Researcher: The target is the bacterial Activator of Hsp90 ATPase homologue 1/2-like C-terminal domain-containing protein.

Target sequence: MKDTFRLENQTIYFGTERAISASPQTIWRYLTETDKLKQWFPELEIGELGVNGFWRFILPDFEETMPFTDYAEEKYLGVTWDTGIIYFDLKEQAPHQTLLVFSESLPENFTTPRHKDIAGWSIVLNRLKQVVETPDAAPEKIDFPQIENHYLEKLTNLEN

Starting minibinder: MSENERELRRAFQEALERAIGREELRRYLGDIWVFLLRYEDGDPPPEEVARRLLEELGIEPGR

The two are predicted to dock like this:
């Protein structure tokens, strides 16, 4: 189990990791190029890159901007997400082996139920690993209720 | 995004907008995104998916 949870001042801090058989440069393209980003998170697009860049959350006839909070090319990306922040930290382990360390802060005023948002990130991070490592493989079947209930239990225990 | 996925999202968004309006749509973006992860292309039909989301959120269907 690589997941971490911490509660501080009513904010949940979630962390998780994925070992990915690719370089940080390759993974970075999946965070910063629209056609690659959409392969694992269909609602997202790149707005602009760089320290003043942002992602866009897109539905037909609707968009929301999520400014970057941190931008270090091929190393780490921080993005505003709901009322919190997500981070992607790309830790090179070998020339084609990267440890992606994902973290998220979820304040008390988060609009989506926090366990559901965390479950969603767990699912799309698995998809990111899959599309980077095996882009032609069929998507694996997801037991969404199991994953959602898992994180509900984790958060419930954390609050006690 | 495939054409099927885009069509599904469009129909889903339109059904929600009819039921709860555009202003309310903003309040549920996270719920929408996470909910859509449960469904694969074209099964069930978009109108049924929208109905299930409204039920899960406790929102009465639109007219």

Modeller: All structures and binding effects discussed here are computed, not measured.

Researcher: What does Arg9Glu/Arg10Phe/Leu29Gln do to the binder?

Modeller: Binder Arg9 rests on target Pro42 and forms a salt bridge with Glu43, Arg10 grazes target Pro60, and Leu29 lies against target Phe57 and Phe62. The variant ranks far worse than the start, our baseline, and has no reliable pose. An acid near Glu43 or a polar amide against aromatic rings could be costly, but the effects are not separated.

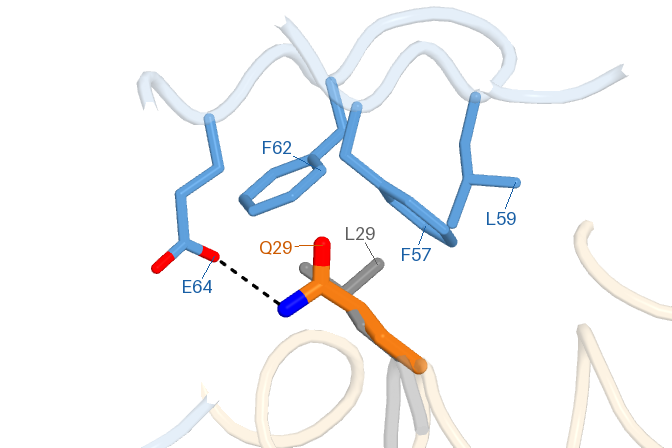
Leu29Gln near target Phe57 and Phe62, with the old side chain gray, the new one orange and target residues blue. Dashes in these pictures mark polar contacts in a single prediction; only those that persist from model to model count as bonds in the text.

Researcher: And Gln13Met/Trp33Asn/Arg38Pro?

Modeller: Binder Gln13 touches target Leu59 and Pro60. Trp33 fills a target pocket lined by Phe41, Phe57, Trp81, Asp117, Gly120, Trp121 and Val124, while Arg38 meets target Phe144 and pairs with Glu148. The combination is computed to be very unfavorable, with no trustworthy placement. Asparagine probably leaves much of the pocket empty, and proline may disrupt the binder's second helix.

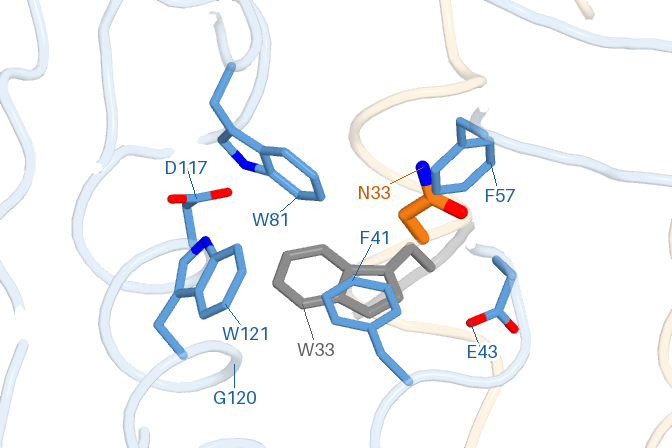
Trp33Asn laid onto the baseline pose, among target Phe41, Phe57, Trp81 and Trp121.

Researcher: How does Met1Glu/Arg10Ile/Arg38Ile fare?

Modeller: Binder Met1 sits against target Pro42, Arg10 skims target Pro60, and Arg38 engages target Phe144 and Glu148. This ranks worse. Its binding geometry is uncertain, so the loss of the Glu148 salt bridge, which isoleucine cannot form, is only one possible cause.

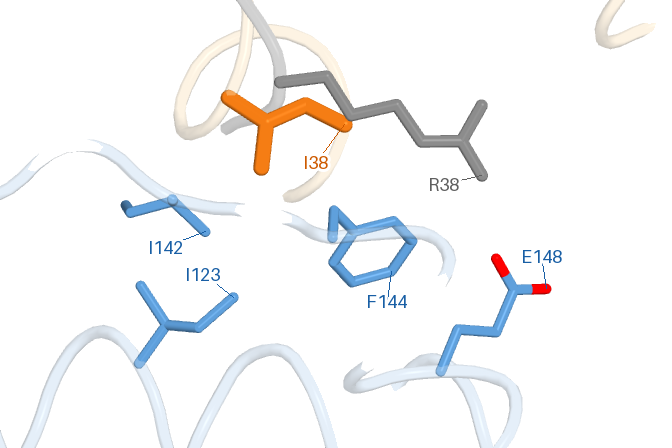
Arg38Ile beside target Phe144 and Glu148.

Researcher: What about Val34Lys/Leu36Phe/Arg38Gln?

Modeller: Binder Val34 nestles against target Lys116 and Phe144, Leu36 just reaches target Glu43, and Arg38 pairs with target Glu148. The variant ranks much worse and cannot be placed reliably. The new lysine may repel Lys116, and glutamine gives up a charge pair, though neither can be blamed alone.

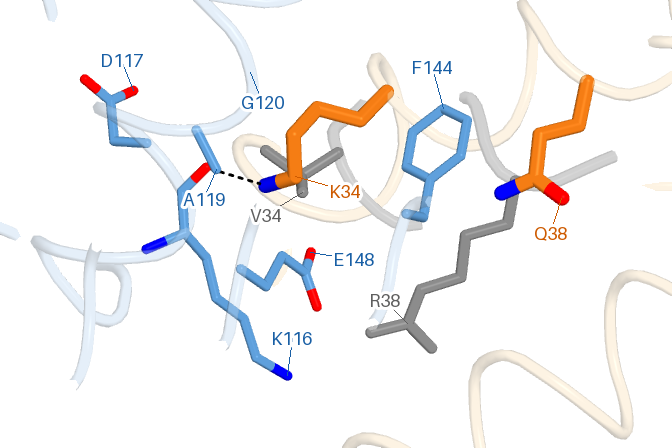
Val34Lys/Arg38Gln near target Lys116, Phe144 and Glu148.

Researcher: What happens with Asp31Gly alone?

Modeller: Binder Asp31 only brushes target Thr112 and Pro113. Its replacement is computed to be strongly unfavorable, leaving no dependable pose. Such light contacts do not explain that. Glycine's flexibility may destabilize the second helix, which carries binder Trp33.

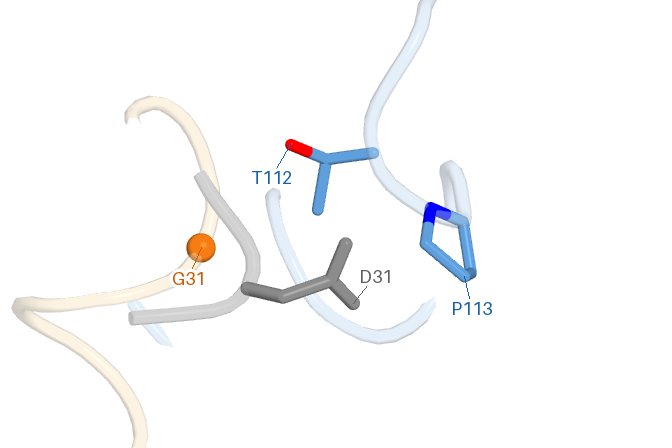
Asp31Gly laid onto the baseline pose, near target Thr112 and Pro113.

Researcher: And Trp33Arg?

Modeller: Binder Trp33 occupies the target's largely aromatic pocket. With arginine there, the design ranks far worse, and its placement is unresolved. This single replacement shows that the position matters, probably because a flexible, charged side chain is expensive to bury and cannot match the broad indole ring.

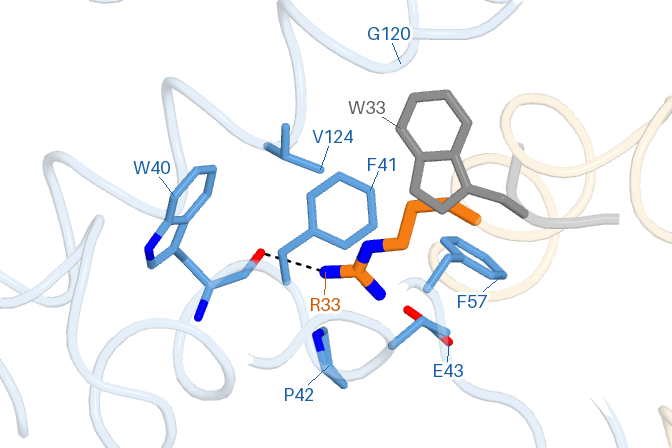
Trp33Arg near target Phe41, Glu43, Phe57 and Val124.

Researcher: What does Arg9Gln do?

Modeller: Binder Arg9 contacts target Pro42 and pairs with Glu43. The ranking is essentially unchanged, so the baseline keeps arginine. Glutamine lies against target Leu59 and Pro60 instead, which may offset the lost salt bridge.

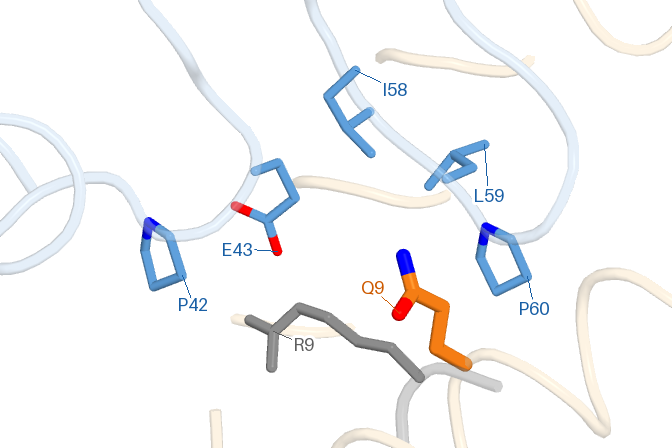
Arg9Gln among target Pro42, Glu43, Leu59 and Pro60.

Researcher: How about Gln13Leu?

Modeller: Binder Gln13 rests on target Leu59 and Pro60. The replacement is computed to be about neutral and is not kept. Leucine touches the same two residues, so a more hydrophobic side chain seems to add little here.

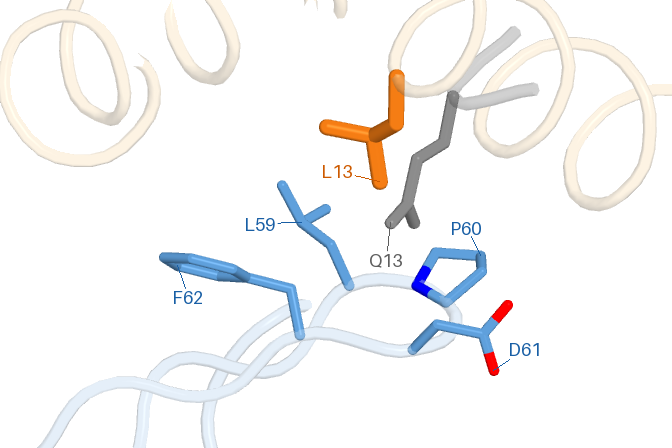
Gln13Leu beside target Leu59 and Pro60.

Researcher: What comes of Gly30Tyr/Asp31Tyr/Trp33Lys?

Modeller: Binder Gly30 and Asp31 lightly touch the target loop around Thr112, and Trp33 fills the pocket. The variant ranks worse, without a credible pose. Lysine plausibly suits the pocket poorly, as arginine appears to, but the contribution of the tyrosines is unknown.

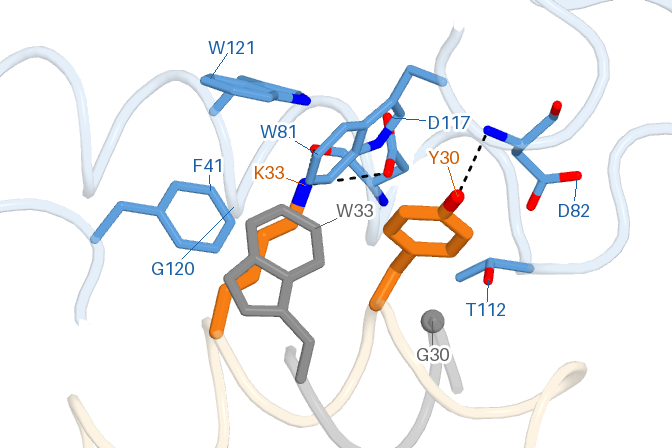
Gly30Tyr/Trp33Lys near target Trp81, Thr112, Asp117 and Trp121.

Researcher: And Glu5Tyr/Leu25Met/Gly62Ala?

Modeller: None of these three binder residues has a consistent target contact beforehand. The variant ranks far better and becomes the baseline. Tyr5 lies against target Pro42 and Glu43, hydrogen bonding to the latter, Met25 reaches target Phe62, and Ala62 stays off the interface.

Elsewhere, binder Arg9 trades its salt bridge for a hydrogen bond to the backbone of target Ile58, Leu36 settles against target Glu43, Glu40 pairs with target Arg127, and Gln13 leaves target Leu59. Added packing and one less acid near Glu43 are plausible reasons, but no single replacement can take the credit.

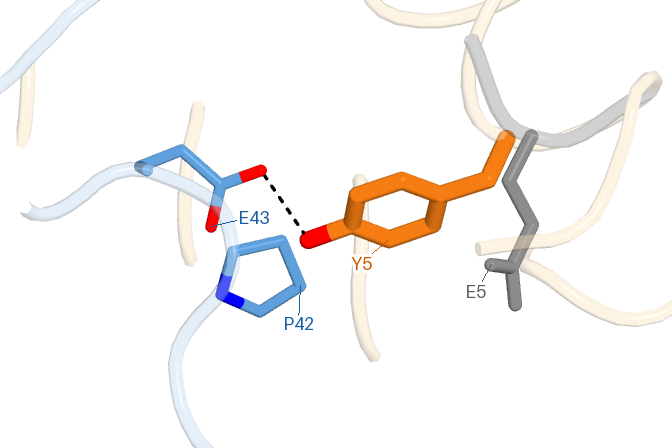
Glu5Tyr beside target Pro42 and Glu43, with the old binder laid onto the new pose.

Researcher: From there, what does Tyr5Glu/Met25Leu/Arg38Glu do?

Modeller: Binder Tyr5 engages target Pro42 and Glu43, Met25 touches target Phe62, and Arg38 rests on target Phe144. The set is computed to be highly unfavorable. Glu5 makes no lasting contact, although Leu25 still meets Phe62. Glu38 stays on Phe144 but sits near the negative target Glu148. Both the missing tyrosine and charge repulsion may contribute.

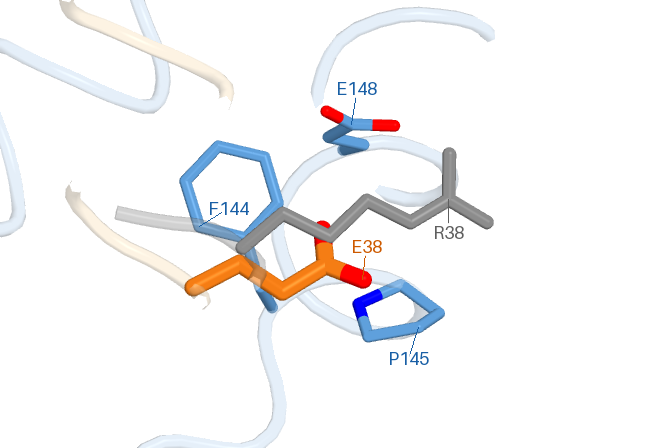
Arg38Glu near target Phe144 and Glu148.

Researcher: What about Trp33Val/Leu37His/Glu40Pro?

Modeller: Binder Trp33 fills the pocket, Leu37 covers target Gly120, Val124 and Phe144, and Glu40 pairs with target Arg127. This ranks far worse, and no convincing pose emerges. Valine is probably too small, histidine may be too polar, and proline cannot form the salt bridge. Any of these could matter.

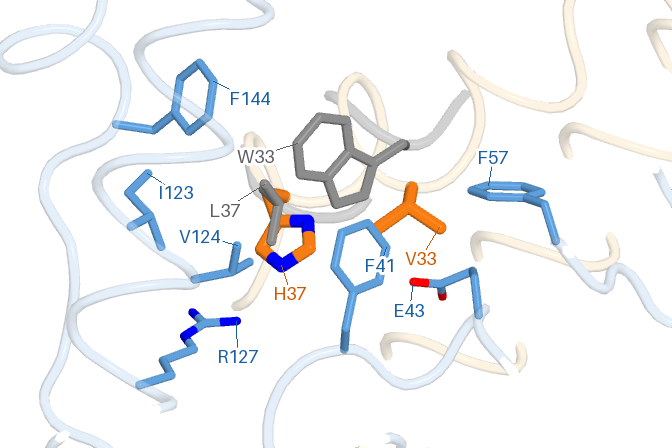
Trp33Val/Leu37His laid onto the baseline pose, near target Phe41, Phe57, Val124 and Phe144.

Researcher: How does Arg9Gln fare on this baseline?

Modeller: Binder Arg9 now hydrogen bonds to the backbone of target Ile58. The replacement is computed to be favorable and is carried forward. Gln9 hydrogen bonds to target Glu43 and lies against Leu59 and Pro60, while binder Gln13 shifts from target Pro60 to Leu59. Here arginine has no salt bridge to give up, which may explain why a previously neutral replacement helps.

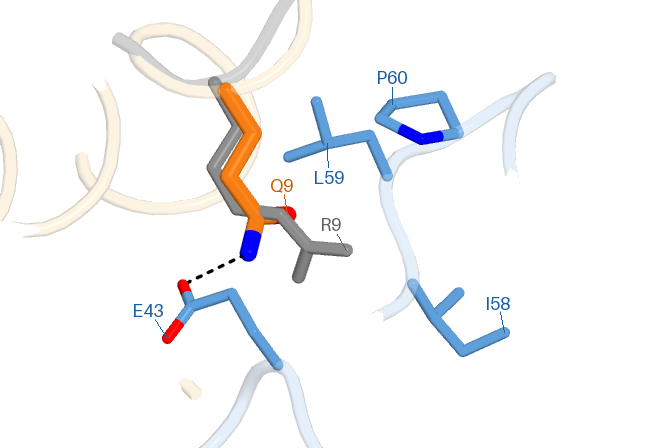
Arg9Gln among target Glu43, Ile58, Leu59 and Pro60.

Researcher: And Arg26Lys/Arg38Glu/Glu40Met?

Modeller: Binder Arg26 lies on target Phe62 and pairs with Glu64, Arg38 touches target Phe144, and Glu40 pairs with target Arg127. The result ranks much worse. Lys26 and Glu38 keep the aromatic contacts, and Met40 touches target Pro42 and Arg127, but both salt bridges disappear. Binder Gln13 also loses its hydrogen bond to the backbone of target Asp61. Packing seemingly cannot make up for these combined polar losses.

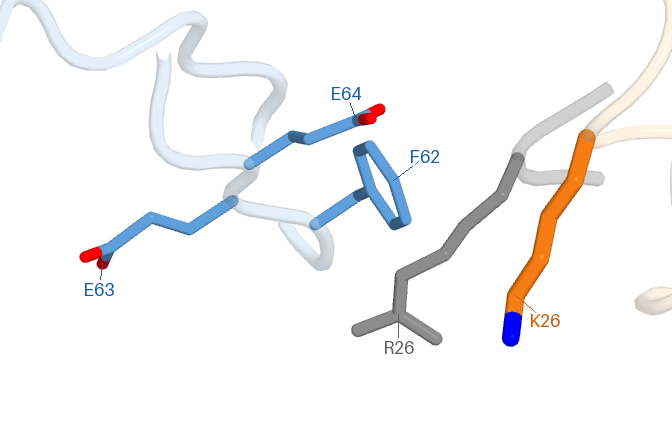
Arg26Lys beside target Phe62 and Glu64.

Researcher: What is the effect of Arg22Val/Ile32Leu/Asp41Glu?

Modeller: Binder Arg22 hydrogen bonds to the backbone of target Asp61 and leans on Phe62. Ile32 contacts target Leu59, and Asp41 grazes target Lys141. Together the replacements are computed to be very unfavorable. Val22 and Leu32 preserve the packing, Glu41 has no stable partner, and binder Leu36 leaves target Glu43. Valine's side chain cannot make the hydrogen bond and suits helices less well, making it a plausible but unproven cause.

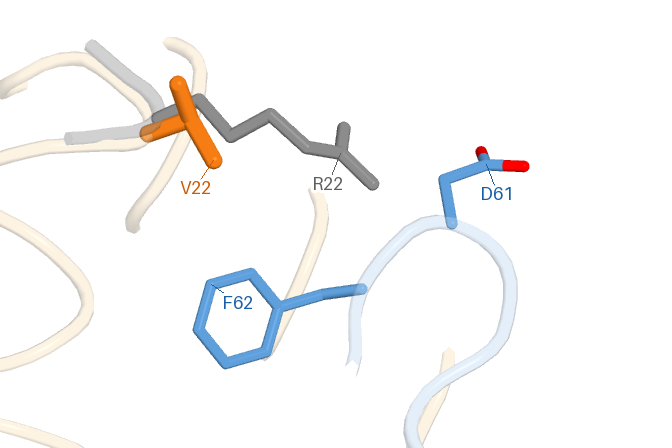
Arg22Val beside target Asp61 and Phe62.

Researcher: How about Asn4Arg/Phe12Leu/Glu24Arg?

Modeller: These binder residues have no persistent contact with the target. The variant ranks better and becomes the baseline. The new side chains also stay off the interface, so their contacts do not explain the gain. Binder Arg38 regains its salt bridge with target Glu148, while also nearing the like-charged Lys116. A more positive binder may suit this acidic target, or its helices may shift subtly.

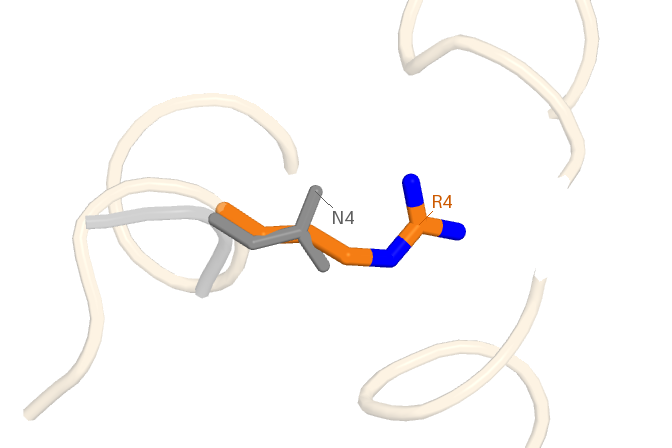
Asn4Arg, with no target residue close enough to be drawn.

Researcher: What does Trp33His do?

Modeller: Binder Trp33 still spans the target pocket from Phe41 and Phe57 to Trp81 and the helix bearing Trp121. Histidine ranks worse. It retains only Phe41 and Phe57, suggesting that a smaller, more polar ring cannot fill the site.

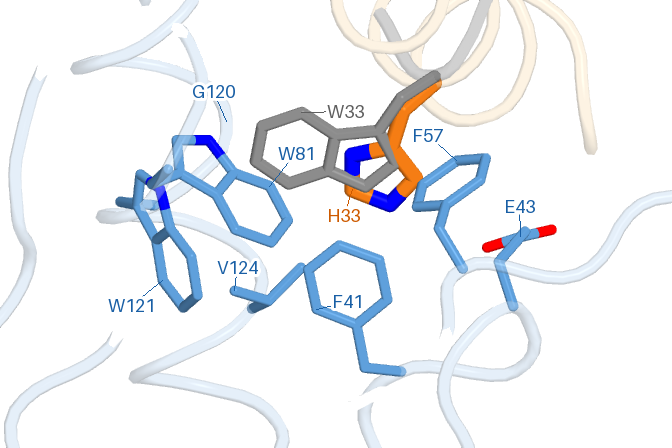
Trp33His among target Phe41, Phe57, Trp81 and Trp121.

Researcher: And Tyr5Arg?

Modeller: Binder Tyr5 rests on target Pro42 and hydrogen bonds to Glu43. The variant ranks about level with the baseline, so tyrosine stays. Arg5 keeps the Pro42 contact and forms a salt bridge with Glu43, while binder Glu40 loses target Arg127 and Trp33 loses target Asp117. The gains and losses may cancel.

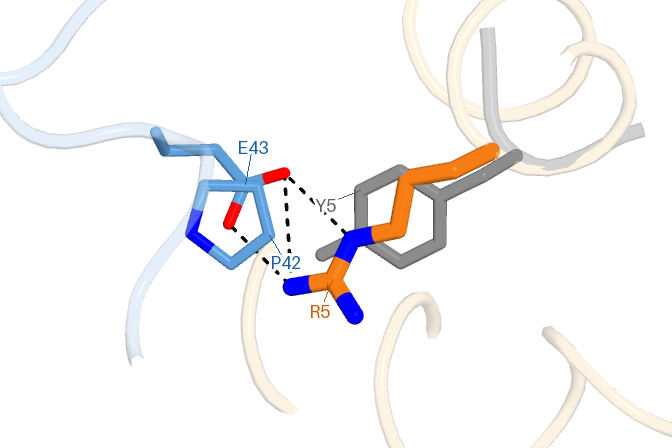
Tyr5Arg beside target Pro42 and Glu43.

Researcher: Which design is best overall?

Modeller: The one carrying Asn4Arg/Glu5Tyr/Arg9Gln/Phe12Leu/Glu24Arg/Leu25Met/Gly62Ala. It ranks far better than the start, and its interface is predicted with confidence.

Final sequence: MSERYRELQRALQEALERAIGRERMRRYLGDIWVFLLRYEDGDPPPEEVARRLLEELGIEPAR

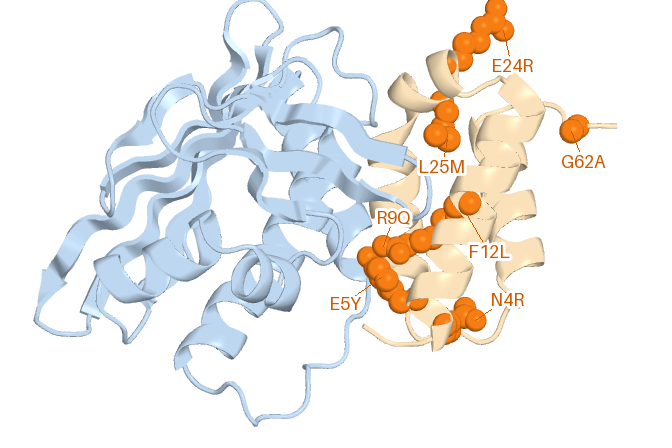
The final complex, with the target pale blue, the binder pale orange and side chains that differ from the start as orange spheres.

Researcher: What does this target want from a binder?

Modeller: The predictions favor tryptophan at binder position 33 to fill the aromatic pocket. Around it, hydrophobic Met25, Leu29 and Ile32 cover the target's Phe57, Leu59 and Phe62 patch, while binder Val34 and Leu37 meet target Phe144.

At the edges, they favor side chains that both pack and make polar bonds. Tyrosine or arginine at binder position 5 serves target Pro42 and Glu43, and glutamine at 9 helps in the design that carries Tyr5. Binder Gln13 and Arg22 bond to the backbone of target Asp61. Binder Arg26, Arg38, Glu40 and Glu56 complement target Glu64, Glu148, Arg127 and Lys116 respectively, although no variant isolates any of these pairs.

The predictions argue against smaller or charged residues at binder position 33 and glycine at 31. Less certainly, since the evidence comes from combined replacements, they also disfavor acids at 5 and 38, polar residues at 29, 34 and 37, and giving up the arginines at 22 and 26.